# Designing a minibinder for a putative phosphohydrolase

The target is a putative metal-dependent phosphohydrolase from an Acidobacteriota bacterium.

Target sequence: MPEHILLKRGPLTDEEWAIMKQHPIVGERICSPLKSFRLVLPVIRHHHEKMDGSGYPDGLKGEQIPITVRILQIVDIYDALTTERPYRKALPPEEAFSIMRAEAERGWWDASVLDEFEAMVLGYTLLQPARSGRE

Starting binder sequence: QIYRRRFHKFGLSSAEELIEQIEPGIEELEEMAEEDSEDEEAKEAVLEELKMFLRLLKITRRLLRKILRRQ

Here is the predicted structure of the unmutated complex.
Amino acid sequence: MPEHILLKRGPLTDEEWAIMKQHPIVGERICSPLKSFRLVLPVIRHHHEKMDGSGYPDGLKGEQIPITVRILQIVDIYDALTTERPYRKALPPEEAFSIMRAEAERGWWDASVLDEFEAMVLGYTLLQPARSGRE
Amino acid sequence: QIYRRRFHKFGLSSAEELIEQIEPGIEELEEMAEEDSEDEEAKEAVLEELKMFLRLLKITRRLLRKILRRQ
């Protein structure tokens, strides 16, 4: 079910939430006849999984989640935090990464992918104490 | 430096492959939805998700290309 339609009526009920969790399975089934979609189908199915297994639909953990999905999750969150929205201002990159790092520590995102993405976006690992080490 | 370069190339290749598959697939799915109204709401939902994925992948591609050019 489209989230934006359900959200217009307020918070999701338990039944609506259960239907929403089936959404990736339905999407994968709808797209499975498309020949060009073999690499895309895992993204459709698993883009709501979390590294600690608390996601859906399969509860995949860690490396069970395809690497392309883990990368896309990081980009999605960063874009959501750094893009202006009607209900909230865009965050500076440093603040976005602070939030994302906290979420990764809770077990939601791939911390290694996040580290590499952050280094790439900020240009360097200049804030990393690579030359002097730990502190 | 090795980690940054490895991630840049791997991420760019992945983004390009997925974009090449998603763009024609969106067109195919739109045609399916017009020809068959079964599961209309679900087809609409997955179309919106695919368009979102496409947007994010293009952002990823542009960011990676910009950074690799600076090097």

All structures and binding effects here are computed, and none is measured.

## Around target His23 and the N-terminus

What does serine in place of Glu48 do in the binder's second helix?

Result: The mutant is predicted to bind worse than the starting binder, which remains the working design. Neither side chain holds a steady contact with the target, so direct contacts do not explain the loss. Elsewhere, binder Lys43 leaves target Ile30, while binder Lys66 meets target Tyr124.

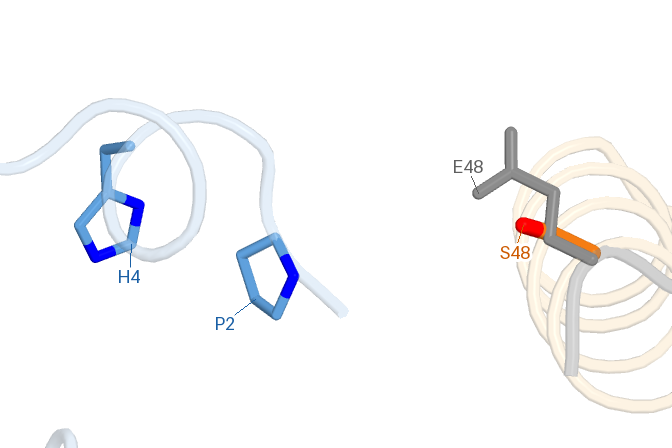
Serine (orange) in place of binder Glu48 (gray), with target Pro2 and His4 (blue). These views use one predicted model apiece and draw its polar contacts as dashes; the description keeps to bonds found in a majority of the models.

What about leucine in place of Glu17, on the first helix, together with histidine in place of Glu49, on the second?

Result: Predicted affinity falls. Leu17 settles against target Leu39, which the glutamate only grazed. Glu49 hydrogen-bonds to target His23 and His47, whereas His49 engages only His23. The missing bond may matter, but the substitutions are not tested apart.

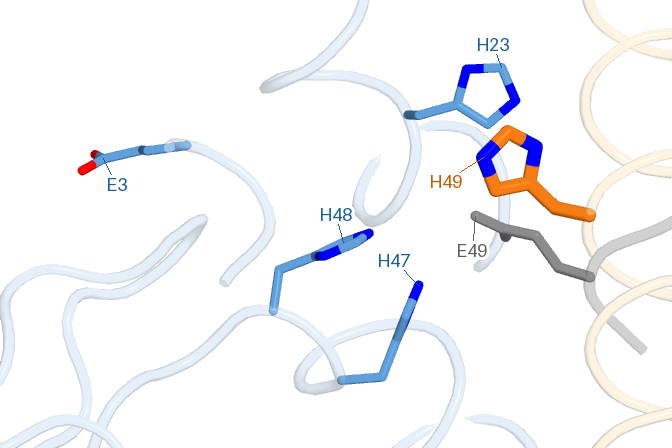
Histidine in place of binder Glu49, with target Glu3, His23, His47 and His48.

How does tryptophan in place of Glu41 fare?

Result: It brings a large predicted loss. The ring lies against target Met1 and Pro2, where glutamate hardly reached Met1. However, binder Lys43, Phe53 and Leu63 lose target Ile30, Ile44 and Phe117, respectively. Packing on the terminal loop may come at the expense of the fit against the target's helices.

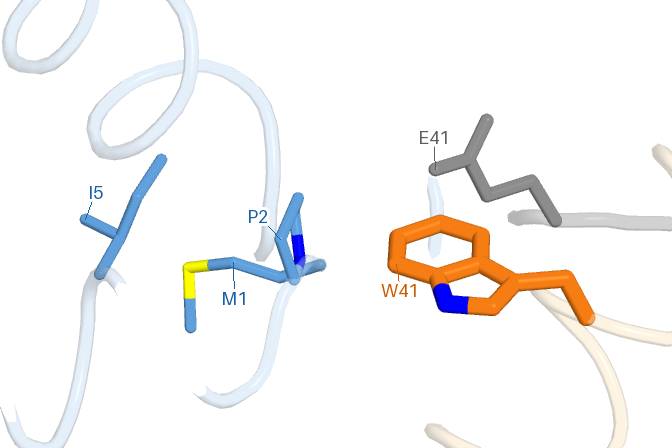
Tryptophan in place of binder Glu41, with target Met1, Pro2 and Ile5.

And arginine in place of Ala45, one turn along the second helix?

Result: Predicted affinity is about the same, and the working design keeps alanine. The longer side chain rests on target Met1 and His23, where alanine just brushed His23. Extra contact at this spot apparently adds little.

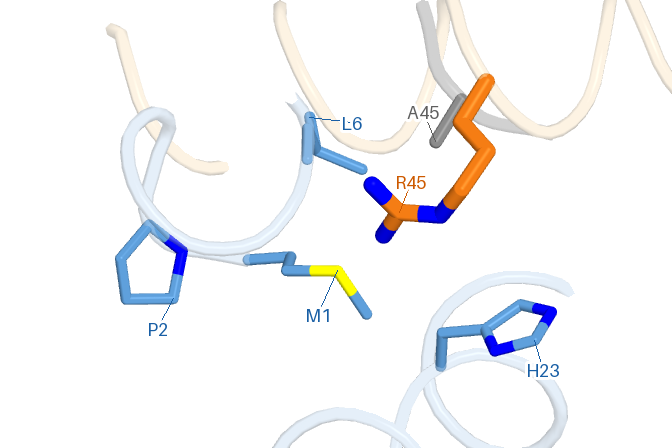
Arginine in place of binder Ala45, with target Met1, Pro2, Leu6 and His23.

## The target's Leu72 helix, Ser36 loop and histidines

What follows from phenylalanine in place of Leu56, midway along the second helix?

Result: This mutant is inferior by the score. Leucine spans target Leu72, Val75, Asp76 and Asp79, but the ring reaches only Leu72 and Asp76. A branched aliphatic side chain probably follows this helical surface more closely than a flat ring can.

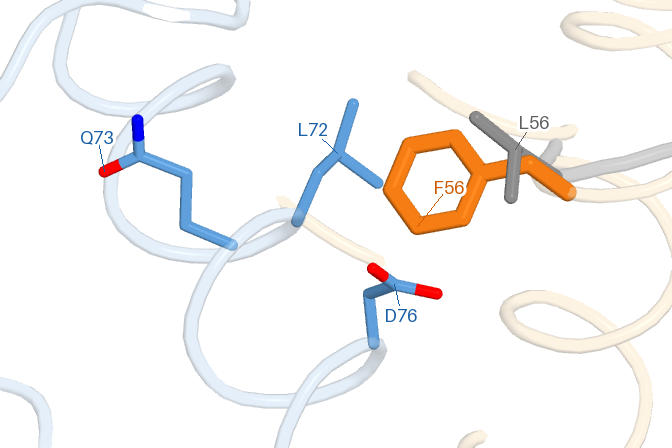
Phenylalanine in place of binder Leu56, with the old binder overlaid on the new pose beside target Leu72, Gln73 and Asp76.

What happens with methionine in place of Gln21 and tyrosine in place of Leu29, both on the first helix?

Result: The pair is predicted to bind worse. Gln21 touches target Ser36 and Leu39 and hydrogen-bonds to the Leu39 backbone; methionine keeps only the packing against Leu39. Tyr29 leans on target Ile30, which leucine scarcely touched. The binder also shifts on the target, and neither substitution can be singled out.

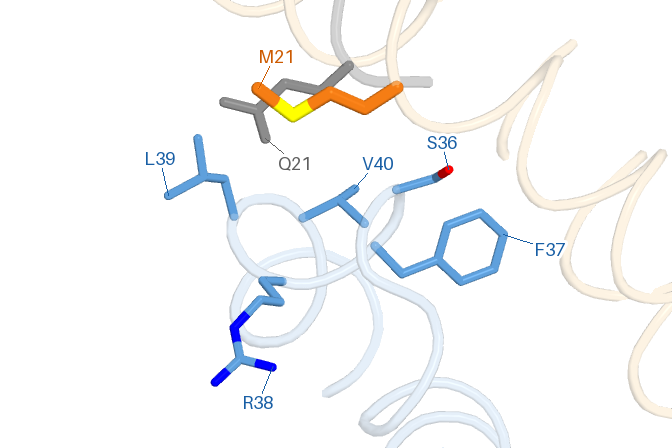
Methionine in place of binder Gln21, with target Ser36 through Val40.

What does serine in place of Gln21 do?

Result: Predicted affinity drops. Serine hydrogen-bonds to the backbone of target Ser36 instead of Leu39 and gives up glutamine's packing. Binder Lys43 also parts from target Ile30. The new bond apparently does not make up for these changes.

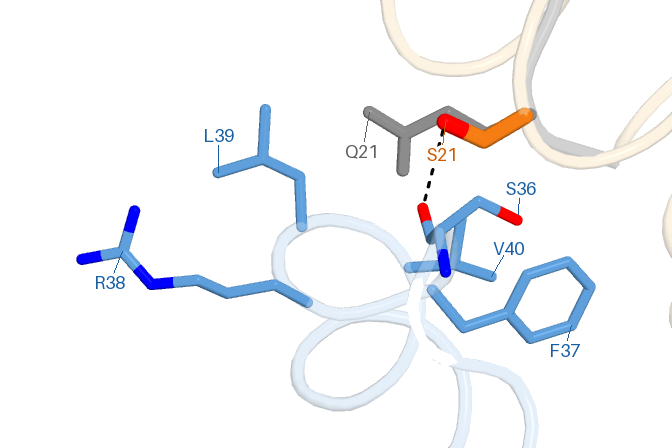
Serine in place of binder Gln21, with target Ser36 through Val40.

Back on the second helix, how does lysine in place of Glu49 compare?

Result: It is a predicted loss. Lysine lies against target His47 but makes neither of glutamate's hydrogen bonds to target His23 and His47. A carboxylate can accept hydrogen bonds and a charged amine cannot, which may account for the difference.

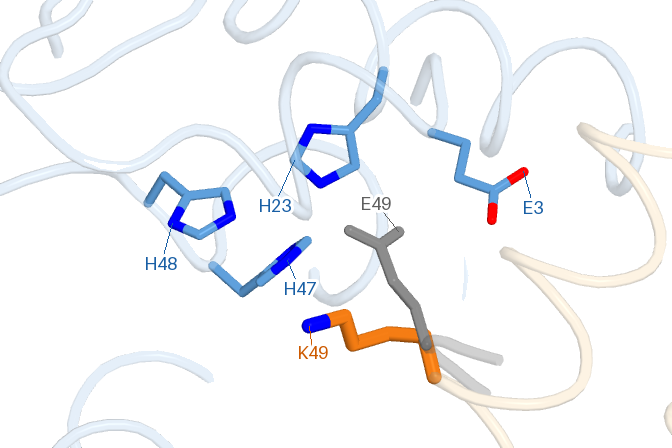
Lysine in place of binder Glu49, with target Glu3, His23, His47 and His48.

What about glutamate in place of Gln21?

Result: Predicted affinity falls sharply. Yet glutamate touches target Ser36, Phe37, Leu39 and Val40 and hydrogen-bonds to the Leu39 and Val40 backbone, so its contacts do not explain the outcome. One possibility is that tucking a charge this closely into the site costs more in lost hydration than the bonds return.

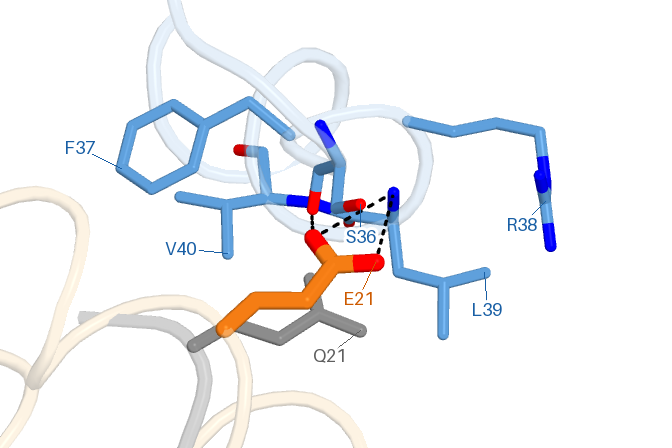
Glutamate in place of binder Gln21, with target Ser36 through Val40.

## Around target Leu39, Met120 and His48

What comes of methionine in place of Leu18, on the first helix, with valine in place of binder Ile67, on the second?

Result: Predicted affinity rises, and this mutant becomes the working design. In this model Met18 touches only target Leu39, whereas leucine also reached Val40 and Val43. Val67 stays on target Met120, and binder Leu63 gains target Val121. The nonpolar surfaces may fit more comfortably, but the contacts do not show why, or which substitution is responsible.

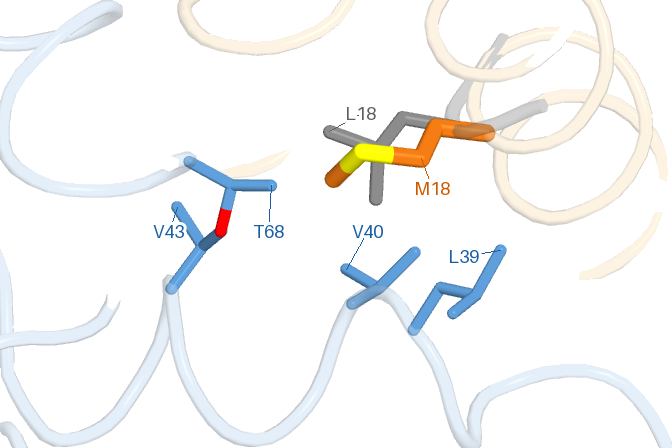
Methionine in place of binder Leu18, with target Leu39, Val40, Val43 and Thr68.

On that background, what does aspartate in place of Gln21 do?

Result: The prediction is essentially unchanged, and glutamine stays. Aspartate sits against target Ser36 and Phe37, without the bond to the Leu39 backbone. That bond thus seems dispensable here, and negative charge alone is unlikely to explain the earlier glutamate result.

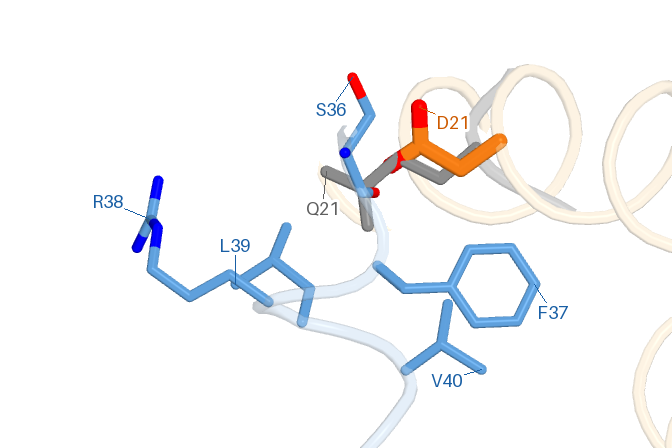
Aspartate in place of binder Gln21, with target Ser36 through Val40.

How does tyrosine in place of Glu49 fare?

Result: It is inferior to the working design by the score. Glutamate's hydrogen bond to target His23 gives way to one with target His48, the ring meets target Ile44, and the binder moves. Together with the histidine and lysine mutants, this suggests that a carboxylate suits the histidine-rich patch.

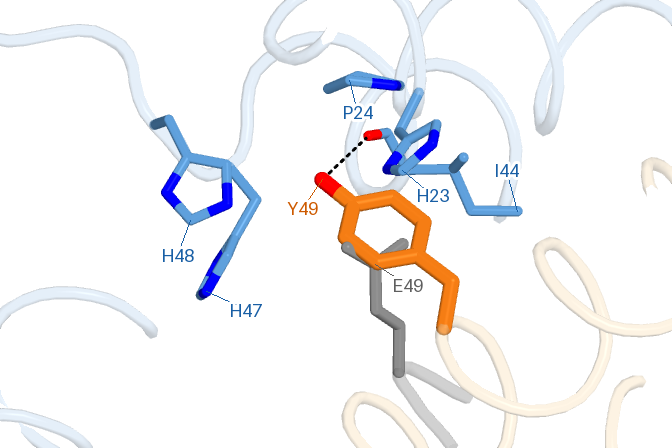
Tyrosine in place of binder Glu49, with target His23, Ile44, His47 and His48.

## The target helix from Glu116 to Val121

What is the effect of phenylalanine in place of His8, early in the first helix?

Result: The mutant is predicted to bind worse. Histidine only skims target Glu116, and phenylalanine finds no steady partner. Binder Phe7 also loses target Val113, and binder Leu63 loses target Val121. A nonpolar ring probably has little to offer this acidic spot.

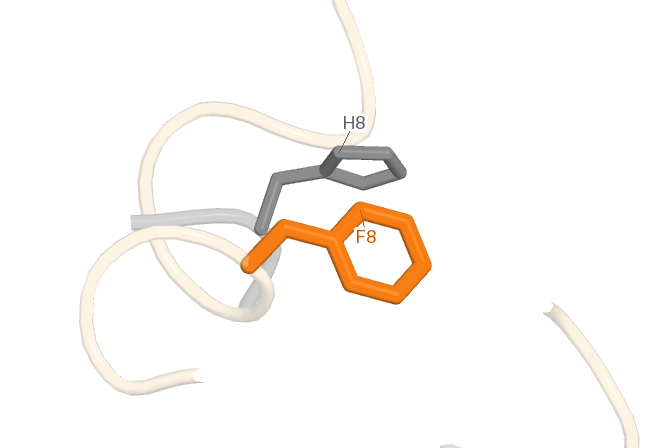
Phenylalanine in place of binder His8, with no target residue near enough to draw.

And alanine in place of Leu63, late in the second helix?

Result: Predicted affinity falls. Leucine covers target Phe117, Met120 and Val121, while alanine keeps no lasting contact. A methyl group is probably too short to fill this hydrophobic patch.

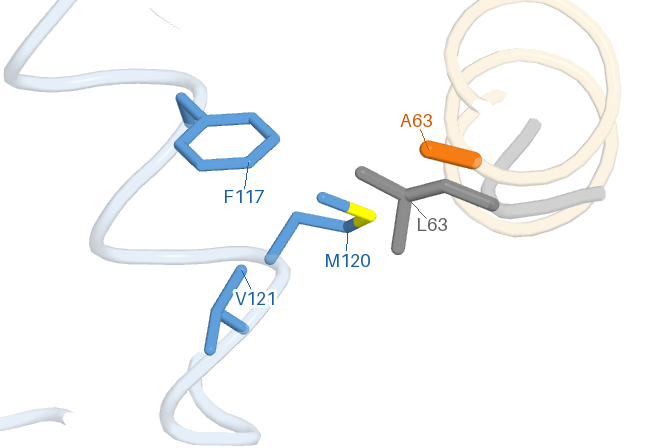
Alanine in place of binder Leu63, with target Phe117, Met120 and Val121.

What about lysine in place of Arg6 plus serine in place of Gly25, both on the first helix?

Result: Together they give a predicted loss. Arg6 forms salt bridges with target Glu63 and Asp110. Lysine loses these and the contact with target Val113, yet stays near the positive charge of target Arg70. Ser25 rests on target Phe37, which glycine hardly touched. Arginine's broad charged group may bridge the acids better, though either substitution could be responsible.

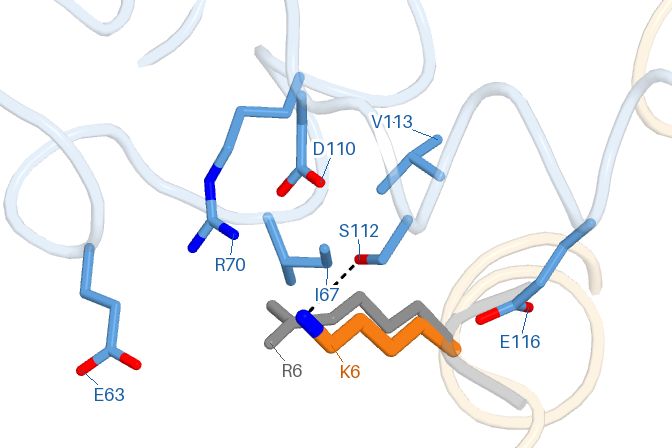
Lysine in place of binder Arg6, with target Glu63, Arg70, Asp110 and Val113.

## The target's nonpolar center and its borders

What happens with tyrosine in place of Leu57, on the second helix?

Result: It is a predicted gain, and Tyr57 joins Met18 and Val67 in the working design. Tyrosine keeps leucine's contact with target Leu72 and adds a hydrogen bond to the backbone of target Thr68. A ring tipped with a hydroxyl plausibly serves both needs. Elsewhere, binder Arg4 and His8 gain polar contacts with target Glu116, while binder Arg6 moves away from target Glu63 and Arg70.

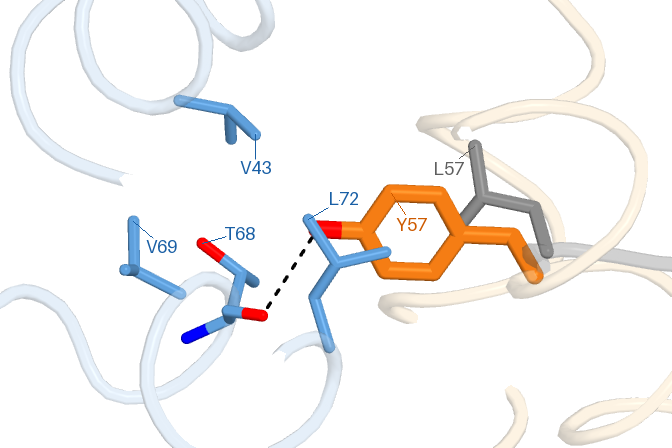
Tyrosine in place of binder Leu57, with target Val43, Thr68, Val69 and Leu72.

One turn away, how does tryptophan in place of Phe53 compare?

Result: It is predicted to bind worse. Both rings touch target Val43, Ile44, His47 and Leu72, so the extra bulk finds no new partner. Binder Arg4, Val46 and Ile59 lose target Glu116, Gly27 and Val75, respectively, which suggests that the larger ring disturbs the surrounding fit.

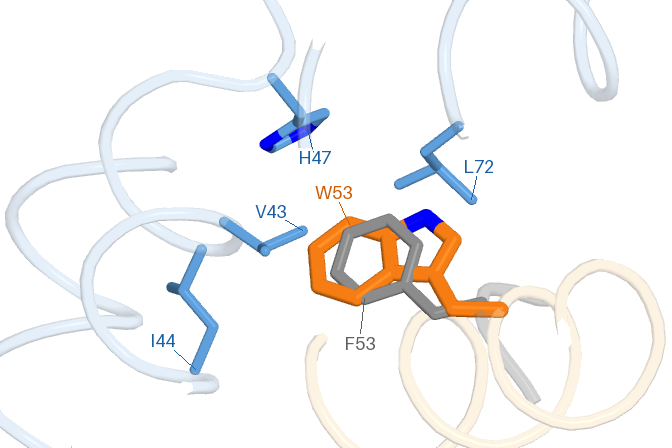
Tryptophan in place of binder Phe53, with target Val43, Ile44, His47 and Leu72.

What do arginine in place of Ala45 and arginine in place of Met52 do together?

Result: Predicted affinity holds about level, and neither is kept. Arg45 hydrogen-bonds to target His23 and Arg52 forms a salt bridge with target Asp76, where the old residues made little or no contact. Meanwhile, binder Arg4 and His8 lose their links to target Glu116, so gains and losses may cancel.

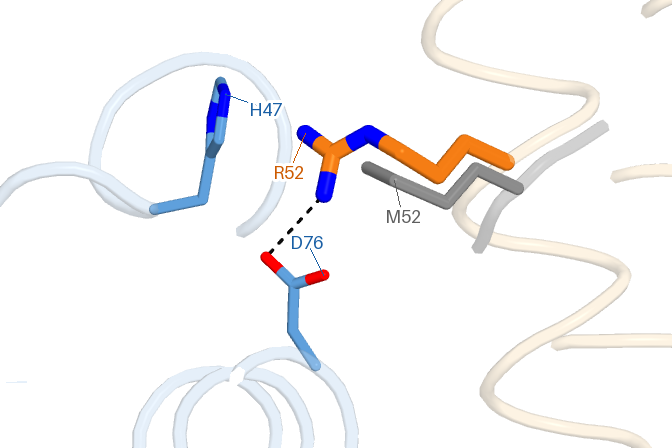
Arginine in place of binder Met52, with target His47 and Asp76.

What follows from alanine in place of Gly25 with asparagine in place of binder Arg70?

Result: The mutant is far inferior by the score. Ala25 firms up glycine's faint contact with target Phe37. Near the binder's end, Arg70 only grazed target Gly123, and asparagine has no steady partner. Binder Arg4 loses its salt bridge to target Glu116, and binder Val46 leaves target Cys31. Both mutants with a side chain at position 25 lose ground, hinting at crowding, but each carries a second substitution.

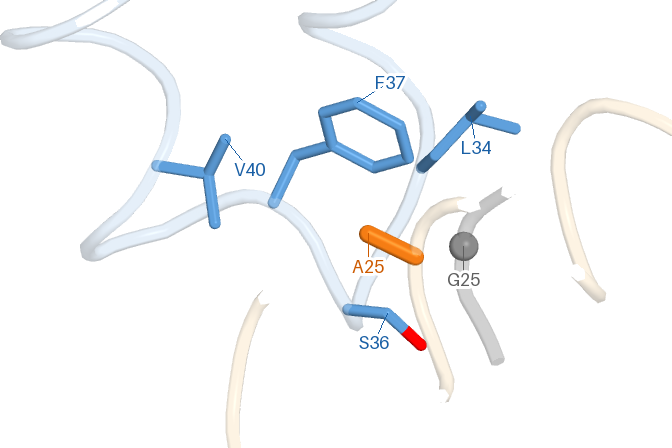
Alanine in place of binder Gly25, with target Leu34, Ser36, Phe37 and Val40.

## The whole interface

The best design carries methionine in place of Leu18, tyrosine in place of Leu57 and valine in place of Ile67, and is predicted to bind better than the starting binder.

Final sequence: QIYRRRFHKFGLSSAEEMIEQIEPGIEELEEMAEEDSEDEEAKEAVLEELKMFLRLYKITRRLLRKVLRRQ

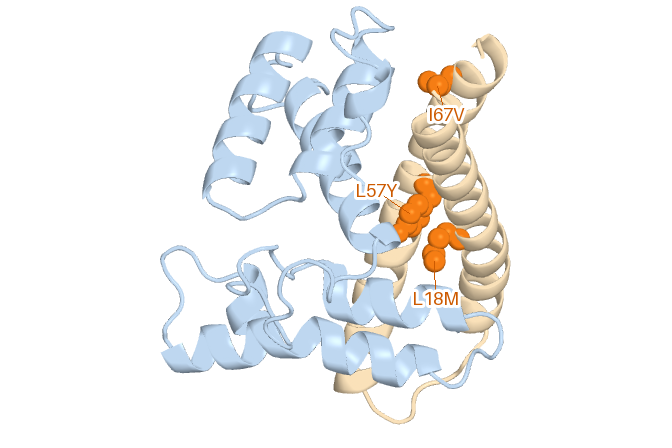
The final complex, with the target pale blue, the binder pale orange and the substituted side chains as orange spheres.

What does this target want from a binder?

The predictions favor closely sized nonpolar side chains along the second helix: Phe53 against target Val43, Ile44 and Leu72, Leu56 against target Leu72 and Val75, and Leu63 against target Phe117 and Met120. They favor Met18, near target Leu39, and Val67, on target Met120, as a pair. Among polar groups, they favor Tyr57 reaching the target's Thr68 backbone and Glu49 facing target His23. Beside target Ser36, binder position 21 does about equally well with glutamine or aspartate, and worse with serine or especially glutamate.

The predictions disfavor larger aromatic side chains at binder positions 41, 53 and 56, phenylalanine at 8, serine at 48 and alanine at 63. On weaker evidence from paired substitutions, they also favor keeping binder Arg6, Gly25 and Arg70. Added contacts alone, as with arginine at 45 and 52, do not ensure a predicted gain.